The target was an SH3b domain-containing protein from Alternaria: MKVTALALAFLTSTAFALDPTVARRDPAAEMEKRAVVGATVLVDGLRYRTCPKTSCTAPGQYAKGTKIKLSCYTRTDTTTVNGDKGWAKVSGGVGNGRWVAMAKGTYVTWDAPLNAC

The starting binder was a nanobody of 122 residues: QVQLVESGGGLVQAGGSLRLSCAASGFTSSPVSMAWFRRAPGKEREFVAAIHLPNGMTFYTDSVKGRFTISRDHAKNTVSLQMNSLRPEDTAVYYCAAIVYDSGTSSQTYYWGQGTRVTVSA

The two are predicted to dock like this:
């Protein structure tokens, strides 16, 4: 059995080309970084802040299940939350340009790799 | 090697039910979430459902809410999608995804299954 490996995204290694159970990290489709990624808020009352620190003003907050978009994250000069220095920048909509703590993925989950700012 | 083994796809008449399963193995760090995405013919892949593994919270796109249920099975890192009241517009290839978080770099790595086809006939 041969699988034609022309531009098909799921054939990234000949060692695994014929095994459909091997998970794909194929660069052609799902692992591409994007300028803006979709995200879902995981907790009620997730504050969005004017800077990536818990000391910064929080103009508002999101309810659990709110769909937001993120443009990038920073680990520089941030408050560590839940052992994680990462803070993500909200893109568009309510909270545009504001920051949410990433908190080891416990506050927000997103659907594609997020670029560093 | 990370493996995602999907099962349960097939052909079903509108109004019917299917149960998809995804077993994940080979992770050095447990996934933070597992999810189902789908790609209908001629469309982009869209989010369907997810479960956040540490707290059990579930999330659904609006079009499947009340009809689909994601749950974690008794086996570690195994999730299922119960799909009830299926409609022709649910026809798609369904992909299991596992999301691993690295707090040292604040980054996520996505792992994808091969997909399982669901066809809902009128």

Let's look at the site, numbering each chain sequentially rather than by an antibody scheme. The binder's CDR3 loop lay across target strands and loops carrying Tyr73, Arg75, Asp84, Met102, Lys104 and Trp110. CDR2 sat by the target's Thr40 and Leu42, and the framework met the target between Pro20 and Met31. All structures and binding effects here were computed, and only experiments could confirm them.

Each variant was compared with the best design so far, the parent sequence. We began in CDR3 with S103M, where serine touched the target's Asp84 and Lys104 and hydrogen-bonded through its backbone to Arg75. Bearing this substitution, the binder was predicted to bind less strongly. No reliable pose emerged, so we could only suspect that methionine was too long.

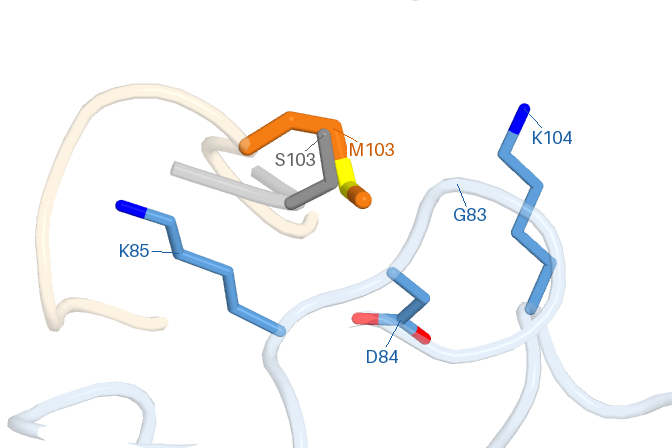
Here is S103M near the target's Asp84 and Lys104, with the old side chain gray, the new one orange and target residues blue. Throughout, dashed lines are the polar contacts of just the one model drawn; a bond that most other predictions lack is treated as absent in the text.

Next came Y101H, also in CDR3. The tyrosine hydrogen-bonded to the target's Asp84 and rested against Lys104, Gly105 and Trp110. When histidine went in, predicted affinity fell. Its placement was uncertain, but the shorter side chain may have failed to span those partners.

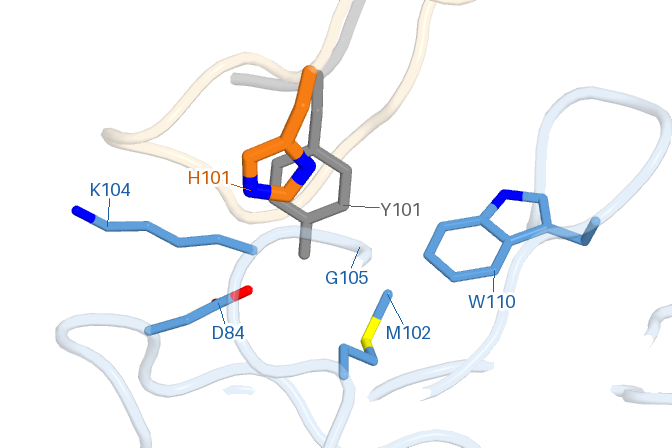
Y101H is laid onto the parent's pose, among the target's Asp84, Lys104 and Trp110.

Y101F removed only the hydroxyl from that same tyrosine. Computed affinity decreased relative to the parent sequence. The pose was again unsettled, but the result suggested that the hydroxyl mattered, probably through its bond to the target's Asp84.

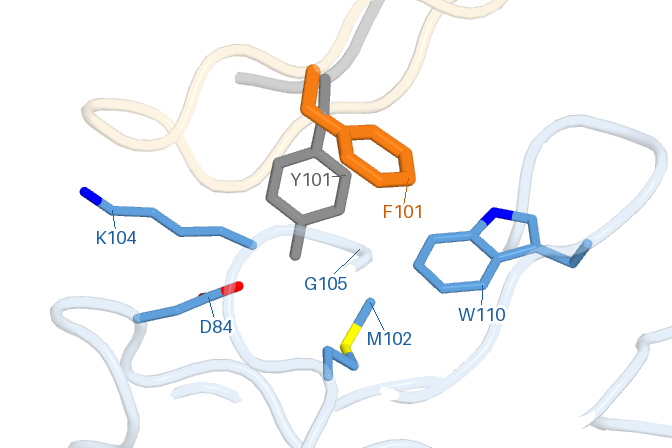
Y101F is overlaid on the parent's pose, beside the target's Asp84, Met102 and Trp110.

Further along CDR3, Q108M replaced a glutamine that lay against the target's Trp110 and hydrogen-bonded to it. The mutation compromised predicted affinity. There was no dependable structure to inspect, though losing the polar amide was a plausible cause.

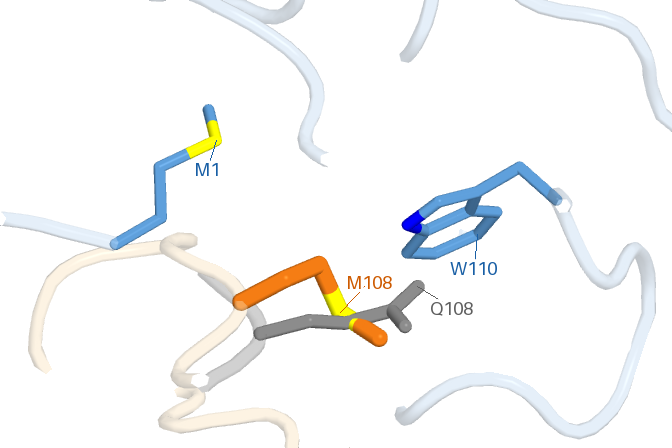
Q108M appears with the target's Met1 and Trp110.

S103Y returned to the serine beside the target's Asp84 and Lys104. With tyrosine there, the binder was expected to bind less strongly, so the starting design remained the parent sequence. The variant could not be placed with confidence, and bulk was again a reasonable suspect.

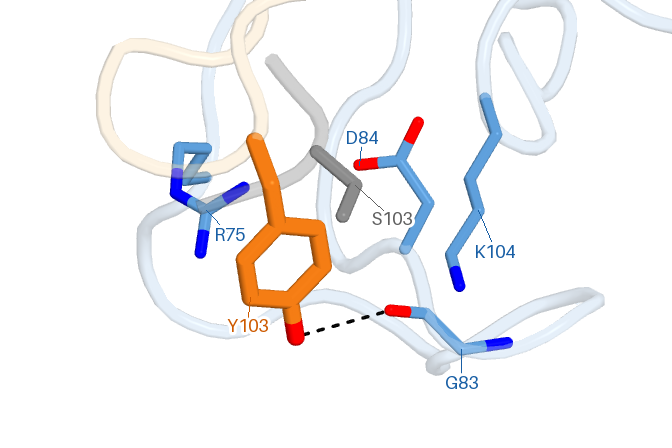
S103Y is shown with the target's Arg75, Asp84 and Lys104.

Over in CDR1, S33K changed a serine that only grazed the target's Thr109. When lysine went in, predicted affinity rose sharply, and this variant became the parent sequence. Lysine hydrogen-bonded to the target's Thr109 and the backbone of Trp110, so its longer reach probably explained the gain. The binder's His52 also gained a bond to the backbone of the target's Gly105, although some CDR3 contacts slipped away.

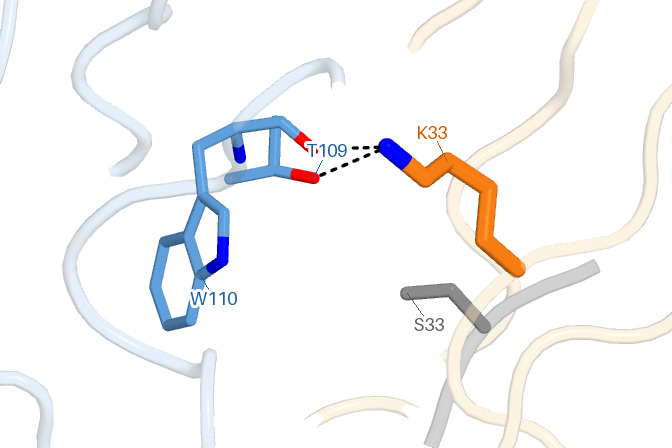
S33K sits beside the target's Thr109 and Trp110.

At the end of CDR3, Y111F altered a tyrosine that leaned on the target's Arg25. Modelled affinity was roughly maintained, and the parent sequence stayed as it was. Phenylalanine found no consistent partner, suggesting that the hydroxyl and the old contact contributed little.

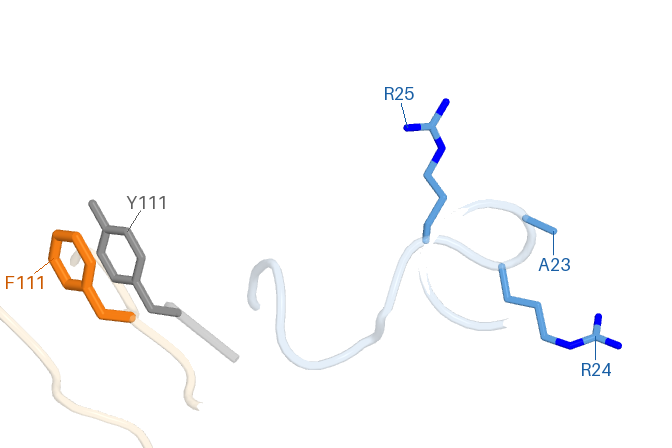
Y111F is drawn with the target's Ala23, Arg24 and Arg25.

S103R put arginine in place of the serine that still touched the target's Asp84 and Lys104. This mutation severely compromised predicted affinity. The backbone bond to the target's Arg75 survived, but the new positive charge sat near Lys104, and the binder's Ser106 lost its bond to the target's Gly86. Repulsion probably added to the size problem suggested by methionine and tyrosine.

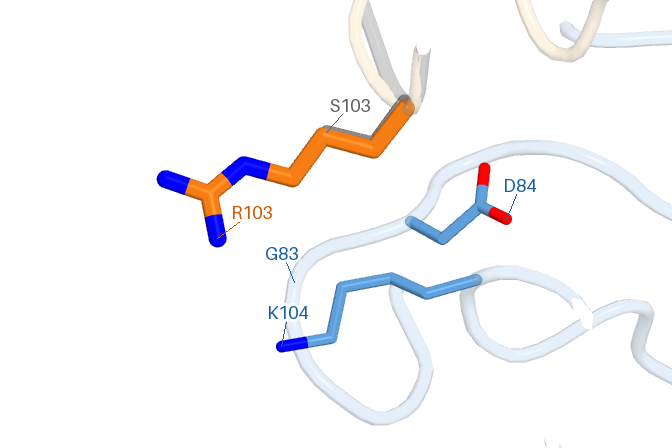
S103R appears alongside the target's Gly83, Asp84 and Lys104.

S106R changed a CDR3 serine that nestled against the target's Tyr73 and Met102 while hydrogen-bonding to Arg75, Asp84 and the Gly86 backbone. Bearing this substitution, the binder was predicted to bind far less strongly. No trustworthy pose resulted, but a long cation would plausibly disrupt a compact polar network that already held an arginine.

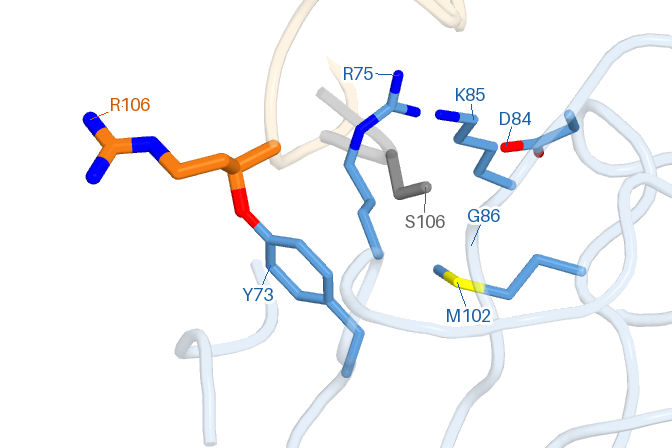
S106R is shown among the target's Tyr73, Arg75, Asp84, Gly86 and Met102.

Nearby, G104R replaced a glycine whose backbone hydrogen-bonded to the target's Arg75. When arginine went in here, computed affinity rose, and the mutation joined S33K in the parent sequence. The same backbone bond remained and nothing new appeared, so the contacts did not explain the improvement.

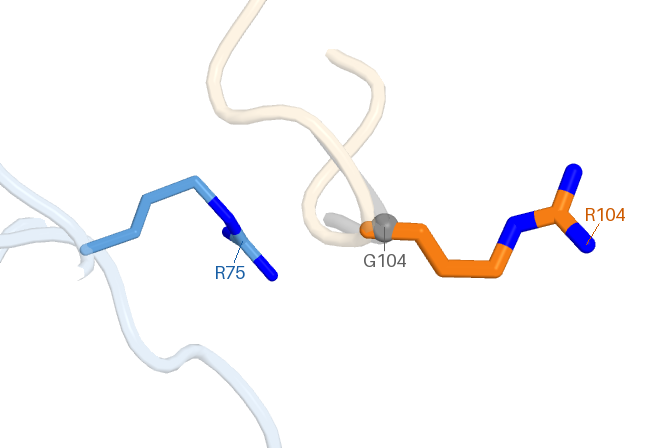
G104R is pictured with the target's Arg75.

Y110R exchanged a CDR3 tyrosine that lay against the target's Met31 and Pro113 and bonded to the Asp111 backbone. Against the parent sequence, predicted affinity decreased. The new residue engaged the target's Asp26 instead, through a salt bridge and a backbone hydrogen bond, while the binder's Trp112 lost contact with the target's Met31. The charge pair apparently could not repay the lost nonpolar packing.

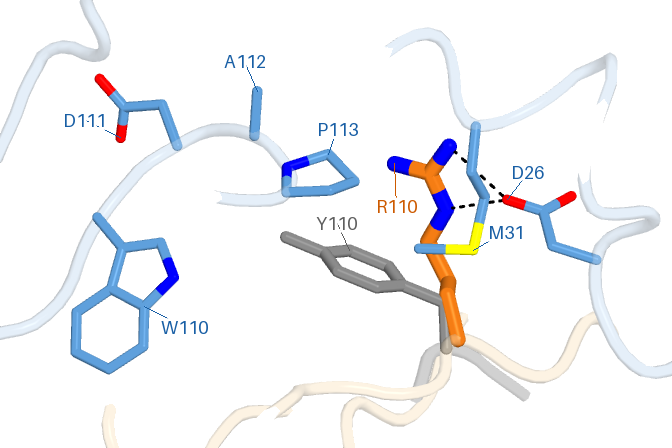
Y110R appears with the target's Asp26, Met31, Asp111 and Pro113.

In CDR2, F59H replaced a phenylalanine resting on the target's Thr40 and Thr109. The mutation badly compromised modelled affinity. Histidine merely brushed those residues, and its smaller, more polar ring probably covered the threonines less well. The binder's Glu44 also came near the target's Glu32, a possible source of repulsion.

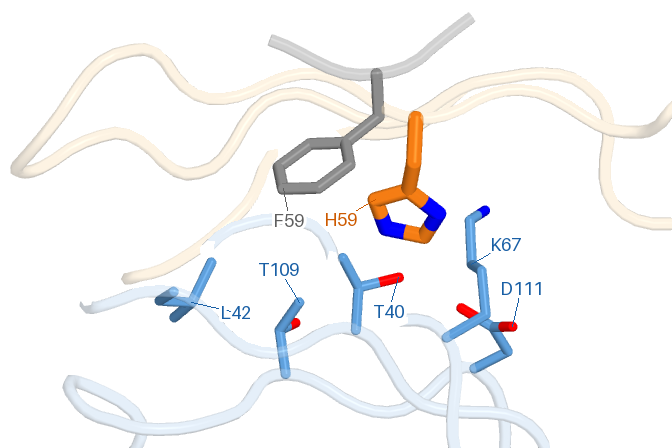
F59H is drawn near the target's Thr40, Lys67, Thr109 and Asp111.

Also in CDR2, H52N changed the histidine that touched the target's Leu42 and bonded to the Gly105 backbone. Carrying asparagine, the binder was expected to bind less strongly. The leucine contact persisted but the hydrogen bond disappeared, perhaps because asparagine fell short of it.

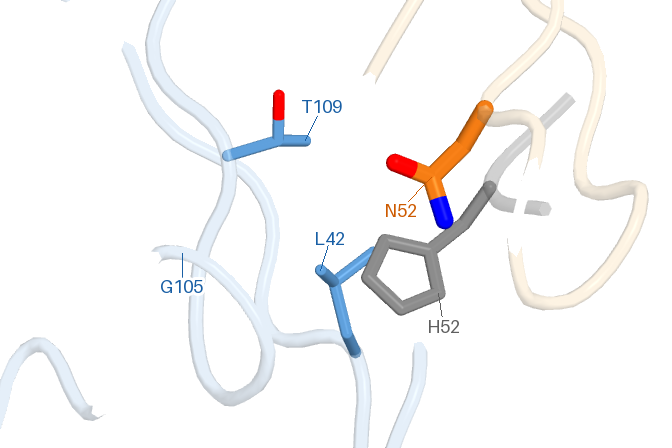
H52N is shown with the target's Leu42, Gly105 and Thr109.

Back in CDR3, S107P replaced a serine with no lasting target contact. When proline went in, predicted affinity rose, and the mutation was carried forward with S33K+G104R. Its ring settled against the target's Tyr73, Met102 and Trp110. Neighbouring contacts shifted too: the binder's Tyr101 and Asp102 gained bonds to the target's Arg75, while the binder's Arg104 lost its bond and Ser103 lost its packing. Proline probably helped by covering a nonpolar patch, and may also have stiffened the loop.

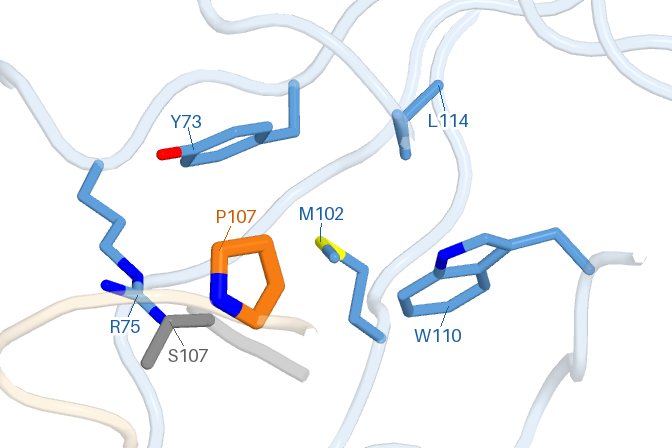
S107P appears among the target's Tyr73, Met102 and Trp110.

T105S removed a methyl group from a CDR3 threonine whose backbone bonded to the target's Arg75. Computed affinity decreased steeply relative to the parent sequence. That bond held, but the binder's Gln108 left the target's Pro113 and Leu114 for Trp110. Threonine's branching may have supported the loop's shape, though its own contacts did not explain so large a loss.

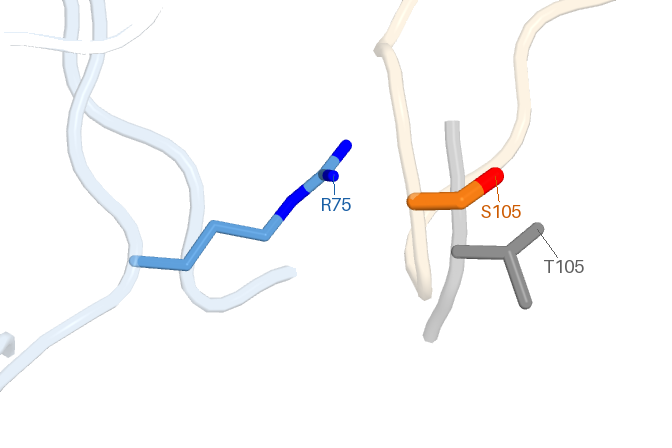
T105S is pictured beside the target's Arg75.

Y101E revisited the tyrosine, which now bonded to the target's Arg75 and Asp84 and touched Met102, Lys104, Gly105 and Trp110. The mutation severely compromised predicted affinity, and no convincing pose was found. Like histidine and phenylalanine, glutamate lacked the pairing of ring and hydroxyl, and it may also have repelled the target's Asp84.

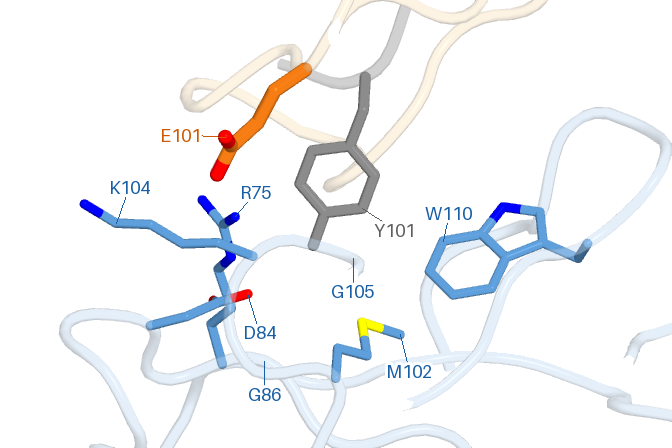
Y101E is shown with the target's Arg75, Asp84, Lys104 and Trp110.

K33R exchanged the CDR1 lysine that bonded to the target's Thr109 and Trp110 backbone. Bearing arginine, the binder was predicted to bind far less strongly. Those bonds remained, but the binder's His52 and Tyr101 lost theirs to the target's Gly105 and Arg75, respectively, and the binder's Glu44 approached the target's like-charged Glu32. Arginine's broader tip may have nudged the interface out of register.

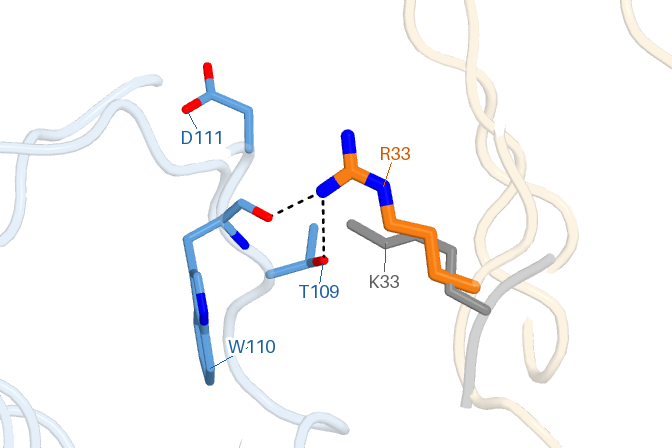
K33R appears next to the target's Thr109, Trp110 and Asp111.

The best design overall therefore carried S33K+G104R+S107P, and was predicted to bind far more strongly than the start, with a confidently modelled interface: QVQLVESGGGLVQAGGSLRLSCAASGFTSSPVKMAWFRRAPGKEREFVAAIHLPNGMTFYTDSVKGRFTISRDHAKNTVSLQMNSLRPEDTAVYYCAAIVYDSRTSPQTYYWGQGTRVTVSA

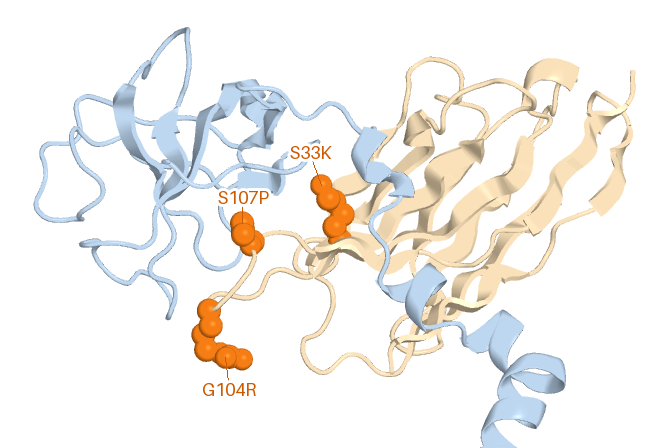
The whole final complex shows the target in pale blue and the binder in pale orange, with side chains that differ from the start as orange spheres.

So what did this target want from a binder? The predictions favored lysine at binder position 33 to reach the target's Thr109 and Trp110 backbone, tyrosine at 101 to combine packing with bonds to the target's Arg75 and Asp84, and proline at 107 to cover the target's Tyr73, Met102 and Trp110. Around these, they favored the binder's Phe59 and Tyr110 for aromatic packing, and its His52, Ser106 and Gln108 for hydrogen bonding. Its Arg104 and Thr105 were preferred for less obvious reasons, while position 111 tolerated phenylalanine.

The predictions argued against bulky side chains at binder position 103, arginine at 106 or 110, and an acid at 101. They also counselled care with seemingly conservative mutations, since both K33R and T105S brought large computed losses.